Scientist: The site on this minor tail protein centers on a leucine near the start of a helix, where two helices of a 94-residue minibinder meet it.

The target sequence is MTESDFGMTPDTADDNPVNTFPPNVFPLGAAVTVAYGSNERPFCTLGNLYRILGYLTGEVPGADDINSVIAECRHHVTHQLPTDMRTENPPPPPGDDVADIAWLGTVIGKYGPRITLTAMPGSPNNPTASDTTEGSTDA

The starting binder is NIHTEVFRLLIGHARFLILYIEGLIAKATNPKVKKKLKKIRDKVKEIKKELEEELKKFKKGERTKKEASDFFKKIILRMFELESILDKIINRYF

Predicted complex (target, then binder):
Amino acid sequence: MTESDFGMTPDTADDNPVNTFPPNVFPLGAAVTVAYGSNERPFCTLGNLYRILGYLTGEVPGADDINSVIAECRHHVTHQLPTDMRTENPPPPPGDDVADIAWLGTVIGKYGPRITLTAMPGSPNNPTASDTTEGSTDA
Amino acid sequence: NIHTEVFRLLIGHARFLILYIEGLIAKATNPKVKKKLKKIRDKVKEIKKELEEELKKFKKGERTKKEASDFFKKIILRMFELESILDKIINRYF
Repeated sequence: MTESDFGMTPDTADDNPVNTFPPNVFPLGAAVTVAYGSNERPFCTLGNLYRILGYLTGEVPGADDINSVIAECRHHVTHQLPTDMRTENPPPPPGDDVADIAWLGTVIGKYGPRITLTAMPGSPNNPTASDTTEGSTDA
Repeated sequence: NIHTEVFRLLIGHARFLILYIEGLIAKATNPKVKKKLKKIRDKVKEIKKELEEELKKFKKGERTKKEASDFFKKIILRMFELESILDKIINRYF
């Protein structure tokens, strides 16, 4: 691993630990991590956190950038959660990991284990992205 | 501090994974599946302990930034490996 100061680059995932989904589909817990979580309060595996942030922005973040990228994406992801989820099933207060796991199981059961997301505005993965770089395949 | 944030990220994910696996152990009815899950959980607990010990050394100034970064790369790869094994168990038995 010679490309990143703090972690994984795309070439270190040769055995693709979690790639059983279409590129724009994620475990609900990954979306919840962006919408409500943080470095200290994840609701998904590390592999899916890297994958969702890489999809949303077009570039897989370094481990030291995770928290800031979550914050950048939070509003966009929160508005894609099931319509009534925020009002009828808010997450528990932080500080009780057992409650967090129980809550995650509840919302997965109610809203499904997977969610389809659109990428950030301006991202190469967003179909409404600007055409200033039309034909570009890399973000 | 950026390095402290990476330690928090990795410790938090190890903690999440331990609790998640403990839930799966409780739901599993097959003793062989329980044993496999316990083995993964114990390896994640080992990683969490290594992270906590390394954080102490980093705070004492006993680790350079490069040494911490090299440590993070190794931990992240080990976490990915365990998550991949866990996904295979879930797909096969759940």

Colleague: That is the target's L46. Binder helix 1 runs past it, from target D64 toward D97 and I101, while helix 3 approaches target T45, G47 and Y50. All the structures and verdicts here come from computation, and none reflects a measured affinity.

Scientist: Each round mutates the binder's parent sequence, the best so far, and is compared with it. What does E83I do, in helix 3?

Colleague: It is predicted to be severely damaging. Binder E83 lies against target T45 and L46 and hydrogen-bonds to the backbone of L46 and G47. Isoleucine's side chain cannot make such bonds, which may be why no reliable binding arrangement emerges.

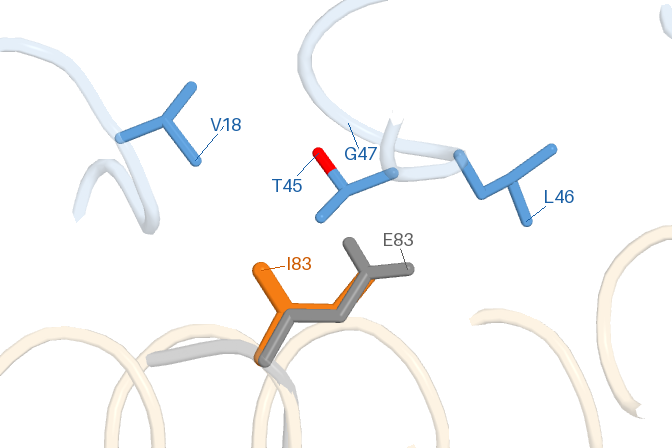
E83I overlaid on the parent's pose near target T45, L46 and G47, with the old side chain gray, the new one orange and target residues blue. Here and below, any dashes link polar atoms that lie close in one sampled model; the text counts only contacts that most of the models share.

Scientist: And E83R, which keeps the position polar?

Colleague: The calculation strongly disfavors it, again finding no dependable pose. Backbone NH groups at the start of a helix welcome a carboxylate, so glutamate probably caps this target helix. Arginine is a positive hydrogen-bond donor, poorly suited to that job.

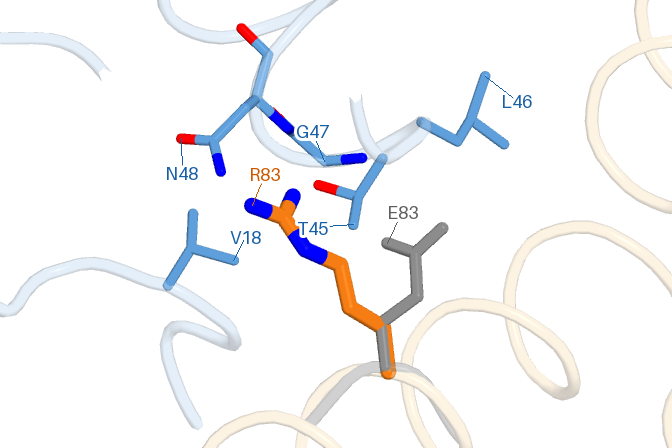
E83R overlaid on the parent's pose near target T45, L46, G47 and N48.

Scientist: What about L9F in helix 1 with F72Y in helix 3?

Colleague: The pair is predicted to be tolerated, without gain, so the parent stays. Binder L9 touches target N39, L46, A63 and I66, whereas phenylalanine keeps only N39 as the binder repositions. Neither aromatic residue at 72 engages the target consistently.

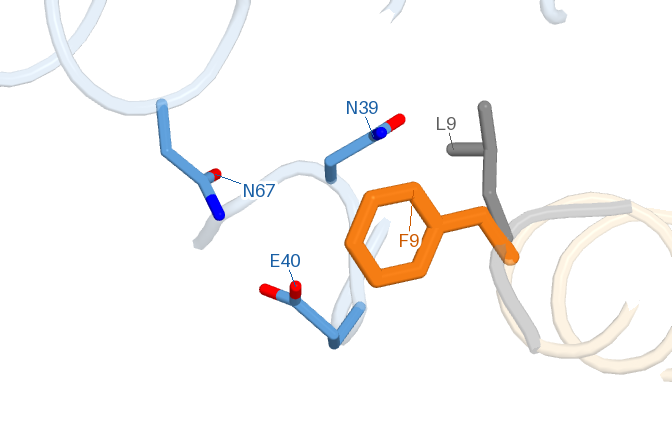
L9F near target N39, E40 and N67, with the old binder overlaid on the new pose.

Scientist: How does D87E in helix 3 fare?

Colleague: It is favored by the calculation and enters the parent sequence. Aspartate has no lasting target contact, while glutamate, one methylene longer, grazes target T45 and N48 in an adjusted pose. The extra reach may help, though such light contact explains little.

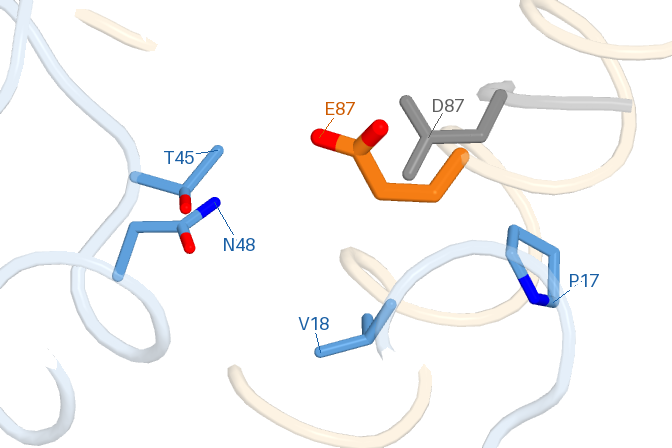
D87E near target V18, T45 and N48.

Scientist: Suppose F16L in helix 1 comes with E83N.

Colleague: That combination is predicted to be highly damaging, and the model cannot place the binder with confidence. Binder F16 normally fills a largely hydrophobic patch of target P42, F43, C44, I101 and L104. Leucine offers less surface, and asparagine lacks glutamate's charge and length. Since other replacements of E83 are damaging alone, the cost of F16L is unknown.

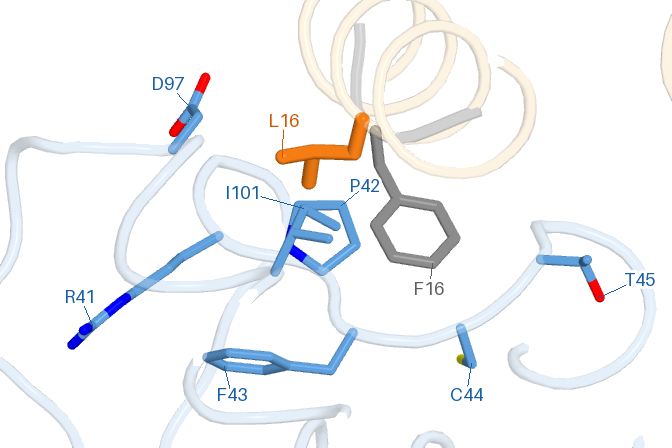
F16L overlaid on the parent's pose near target P42, F43, C44 and I101.

Scientist: And L9F with G12P, both in helix 1?

Colleague: The calculation is indifferent, and neither is kept. Binder F9 meets target N39 and E40, and P12 rests against E40, where glycine only skimmed N39 and P42. As the binder moves, its H13 trades a hydrogen bond to the target's C44 backbone for bonds to N39, and its V6 leaves A63 and D64. Gains and losses may cancel.

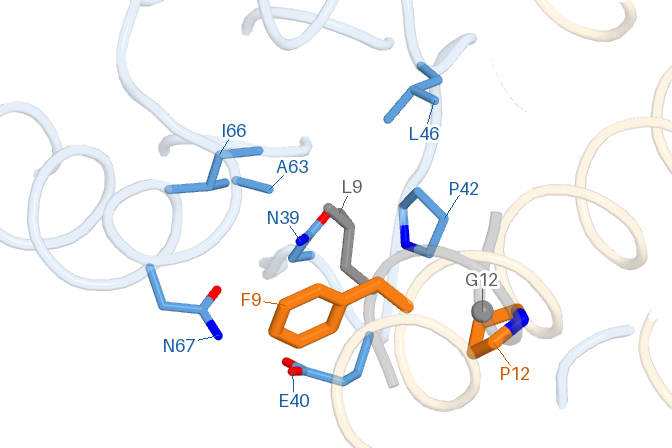
L9F and G12P near target N39, E40, P42 and I66.

Scientist: What happens when I2V and L19A shorten side chains in helix 1?

Colleague: Together they are predicted to be advantageous, and both join D87E in the parent sequence. Valine retains only a faint contact with target D64, while alanine still reaches D97 and I101. The binder resettles: its E5 gains a backbone hydrogen bond with target N67, L10 meets L46, and H13 lies against C44, although L9 leaves N39 and L46. Less bulk may let the helix seat better, but neither mutation can be credited separately.

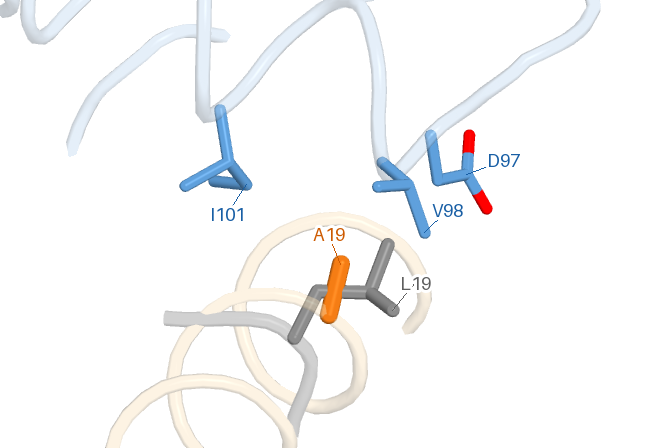
L19A near target D97, V98 and I101.

Scientist: What does I76W do in helix 3?

Colleague: It is disfavored by the calculation. Isoleucine fits against target L46, Y50 and A63, and tryptophan keeps L46 and Y50 but loses A63. The binder shifts, giving up the new contacts of its E5, L10 and H13 while picking up others. The indole is probably too bulky here.

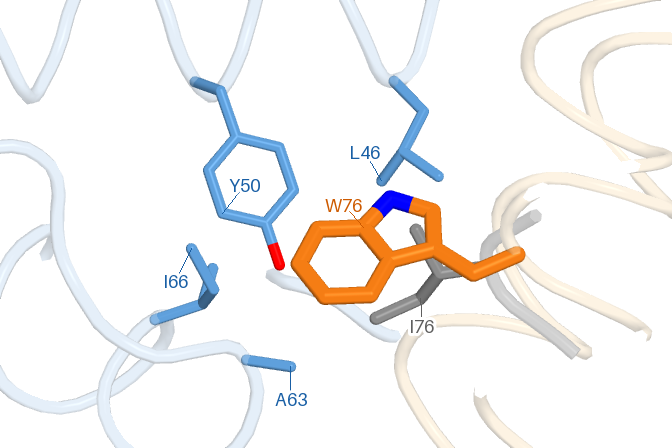
I76W near target L46, Y50, A63 and I66.

Scientist: Does E83R behave differently in this parent?

Colleague: It is again predicted to be very damaging. Glutamate still bonds to the backbone of target L46 and G47 in the parent, and arginine yields no credible complex. The mutations elsewhere apparently cannot compensate.

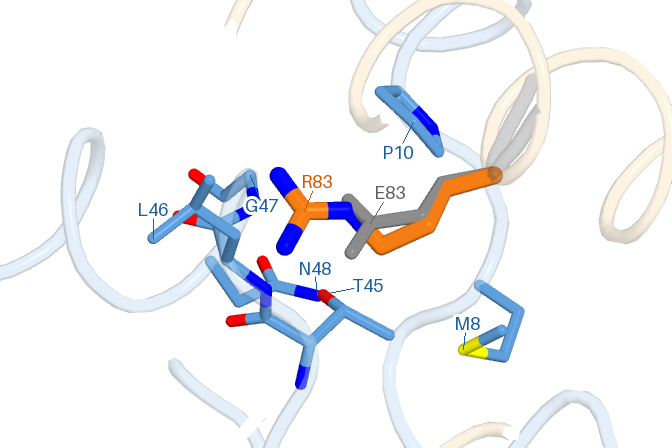
E83R overlaid on the parent's pose near target M8, T45, L46 and G47.

Scientist: What if E87D restores the original aspartate?

Colleague: The reversal is predicted to be tolerated, but it gains nothing and E87 stays. In this parent, glutamate rests on target M8 and T9, while aspartate only brushes N19 in a shifted pose. Glutamate's earlier advantage seems to depend on the surrounding sequence.

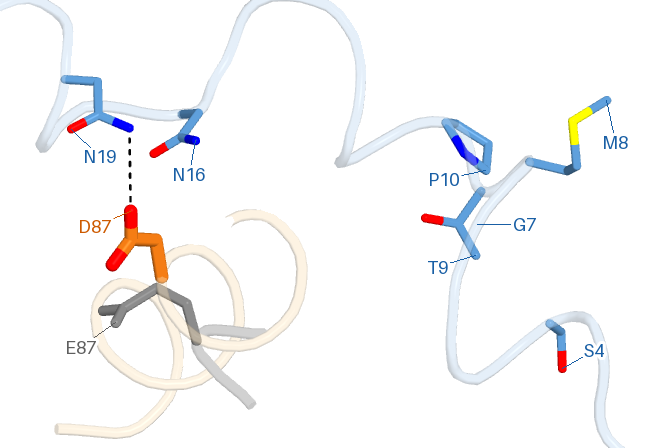
E87D near target M8, T9 and N19.

Scientist: And G12F with E87S?

Colleague: They come out about level with the parent. Phenylalanine lies against target E40, which glycine hardly reached, while serine loses M8 and T9. The binder also moves, so several changes may offset one another.

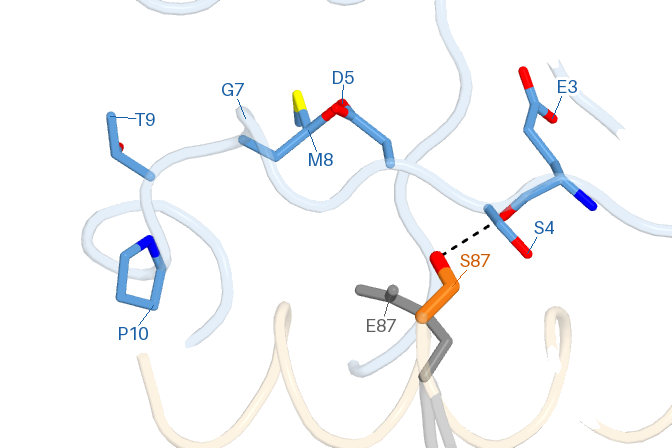
E87S near target M8, T9 and P10.

Scientist: How about a small polar residue, with L9S?

Colleague: That is predicted to be tolerated. Leucine's hydrophobic contacts with target L49 and I66 give way to serine's hydrogen bonds with N39 and E40. In the altered pose, binder H13 also bonds to N39, while binder R8 loses its salt bridge to E40. Position 9 borders both polar and nonpolar surface, which may explain its flexibility.

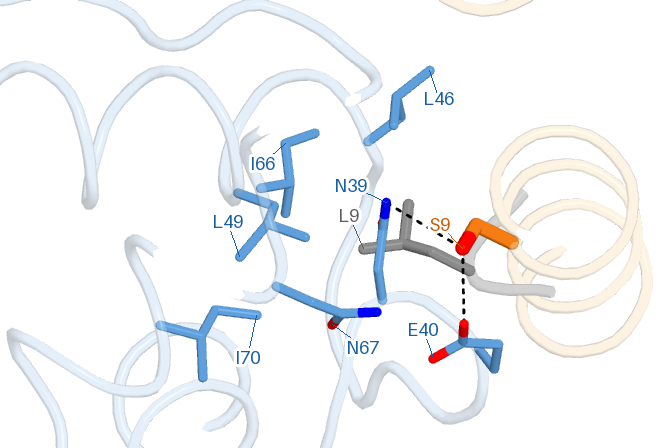
L9S near target N39, E40, L49 and I66.

Scientist: What comes of L9M with E87D?

Colleague: The calculation has no real preference. Flexible methionine keeps target I66 and exchanges L49 for N39, while aspartate makes no persistent contact. Both positions again appear forgiving.

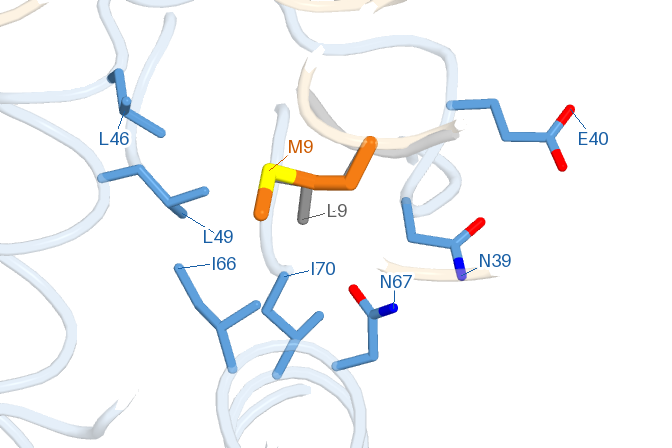
L9M near target N39, L49 and I66.

Scientist: And M79V, in helix 3?

Colleague: The predicted effect is neutral. Valine touches target L46 just as methionine does, though the binder shifts and its L10 loses that leucine. A smaller hydrophobic side chain seems sufficient at 79.

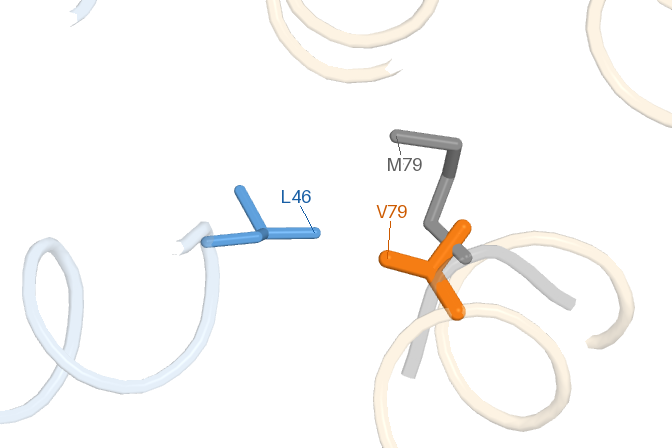
M79V beside target L46.

Scientist: What does K73Y do, in the same helix?

Colleague: It is predicted to be tolerated, with no benefit. Lysine only skims target A63, and tyrosine finds no regular partner, so there is probably little to lose.

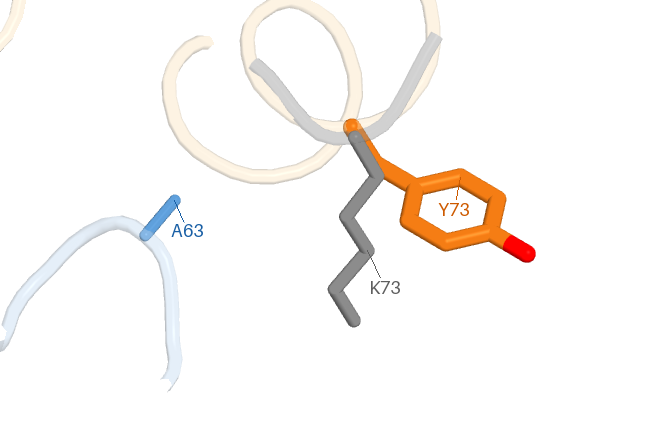
K73Y beside target A63.

Scientist: How does R15E fare in helix 1?

Colleague: The calculation disfavors it heavily, and no trustworthy pose remains. Binder R15 lies against target D97 and forms a salt bridge with it. Glutamate would remove that attraction and bring like charges together, either of which could explain the result.

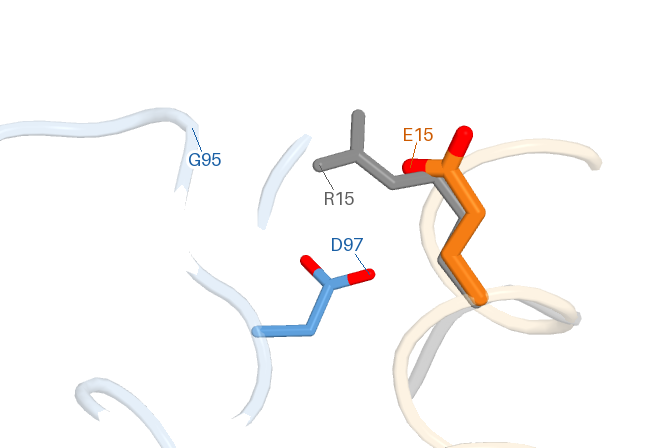
R15E overlaid on the parent's pose near target G95 and D97.

Scientist: And I90D, toward the end of helix 3?

Colleague: It makes little predicted difference. Isoleucine touches target E3, and aspartate lets go. The binder readjusts, bringing its Y20, N91 and Y93 against target I101, N19 and I108 respectively, which may compensate.

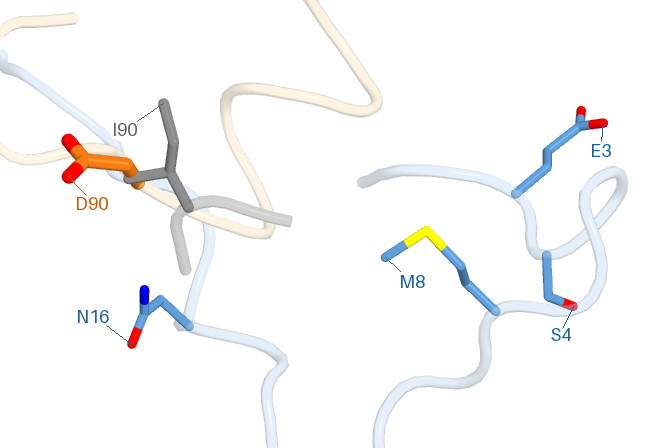
I90D near target E3, S4 and M8.

Scientist: What about R8G in helix 1?

Colleague: It is predicted to be tolerated. Arginine's salt bridge with target E40 disappears, leaving glycine in glancing contact with N39 and E40. Binder E5 and L9 pick up N39, so that bridge looks replaceable.

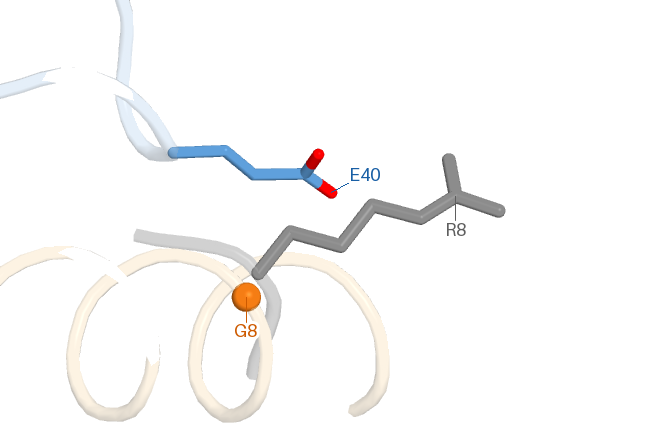
R8G beside target E40.

Scientist: And K27S, farther along that helix?

Colleague: The calculation rates it about even with the parent. Serine gives up lysine's salt bridge to target E3, and the binder shifts, with its V2, V6 and L9 gaining contacts at the other end. This peripheral charge pair also seems dispensable.

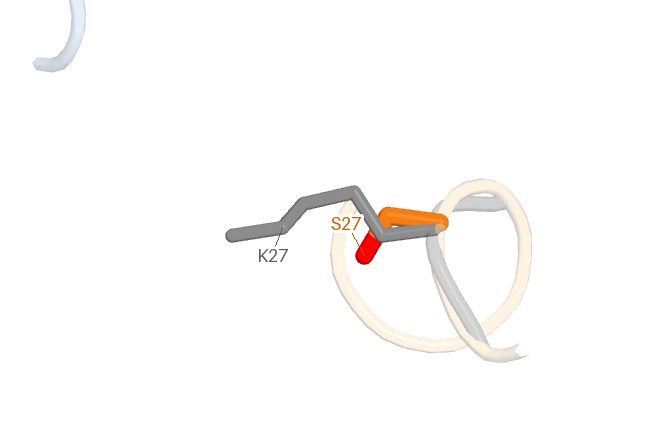
K27S with the old binder overlaid on the new pose and no target residue close enough to draw.

Scientist: Which design comes out best overall?

Colleague: The parent carrying I2V, L19A and D87E. The calculation favors it over the start by a wide margin and models its interface confidently.

Its sequence is NVHTEVFRLLIGHARFLIAYIEGLIAKATNPKVKKKLKKIRDKVKEIKKELEEELKKFKKGERTKKEASDFFKKIILRMFELESILEKIINRYF

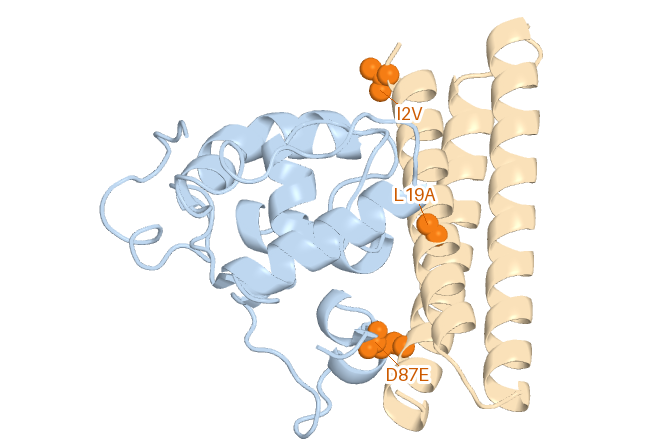
The whole final complex, with the target pale blue, the binder pale orange and the side chains that differ from the start as orange spheres.

Scientist: So what does this target want from a binder?

Colleague: The predictions favor glutamate at binder position 83, bonding to the backbone of target L46 and G47, and arginine at 15, paired with target D97. Around target L46 they favor a hydrophobic cluster of binder L10, I76, F80 and methionine or valine at 79. Binder H13 bonds to the backbone of target C44 and L46, and F16 covers the patch around F43 and I101, though no round isolates the contributions of L10, H13, F16 or F80.

Smaller side chains at 2 and 19 are favored as a pair, and glutamate at 87 helps in the starting sequence but appears optional afterward. Binder positions 8, 9, 12, 27, 72, 73 and 90 accept the changes tried without predicted gain. The calculations argue against replacing E83, reversing the charge at 15, or putting a residue as bulky as tryptophan at 76.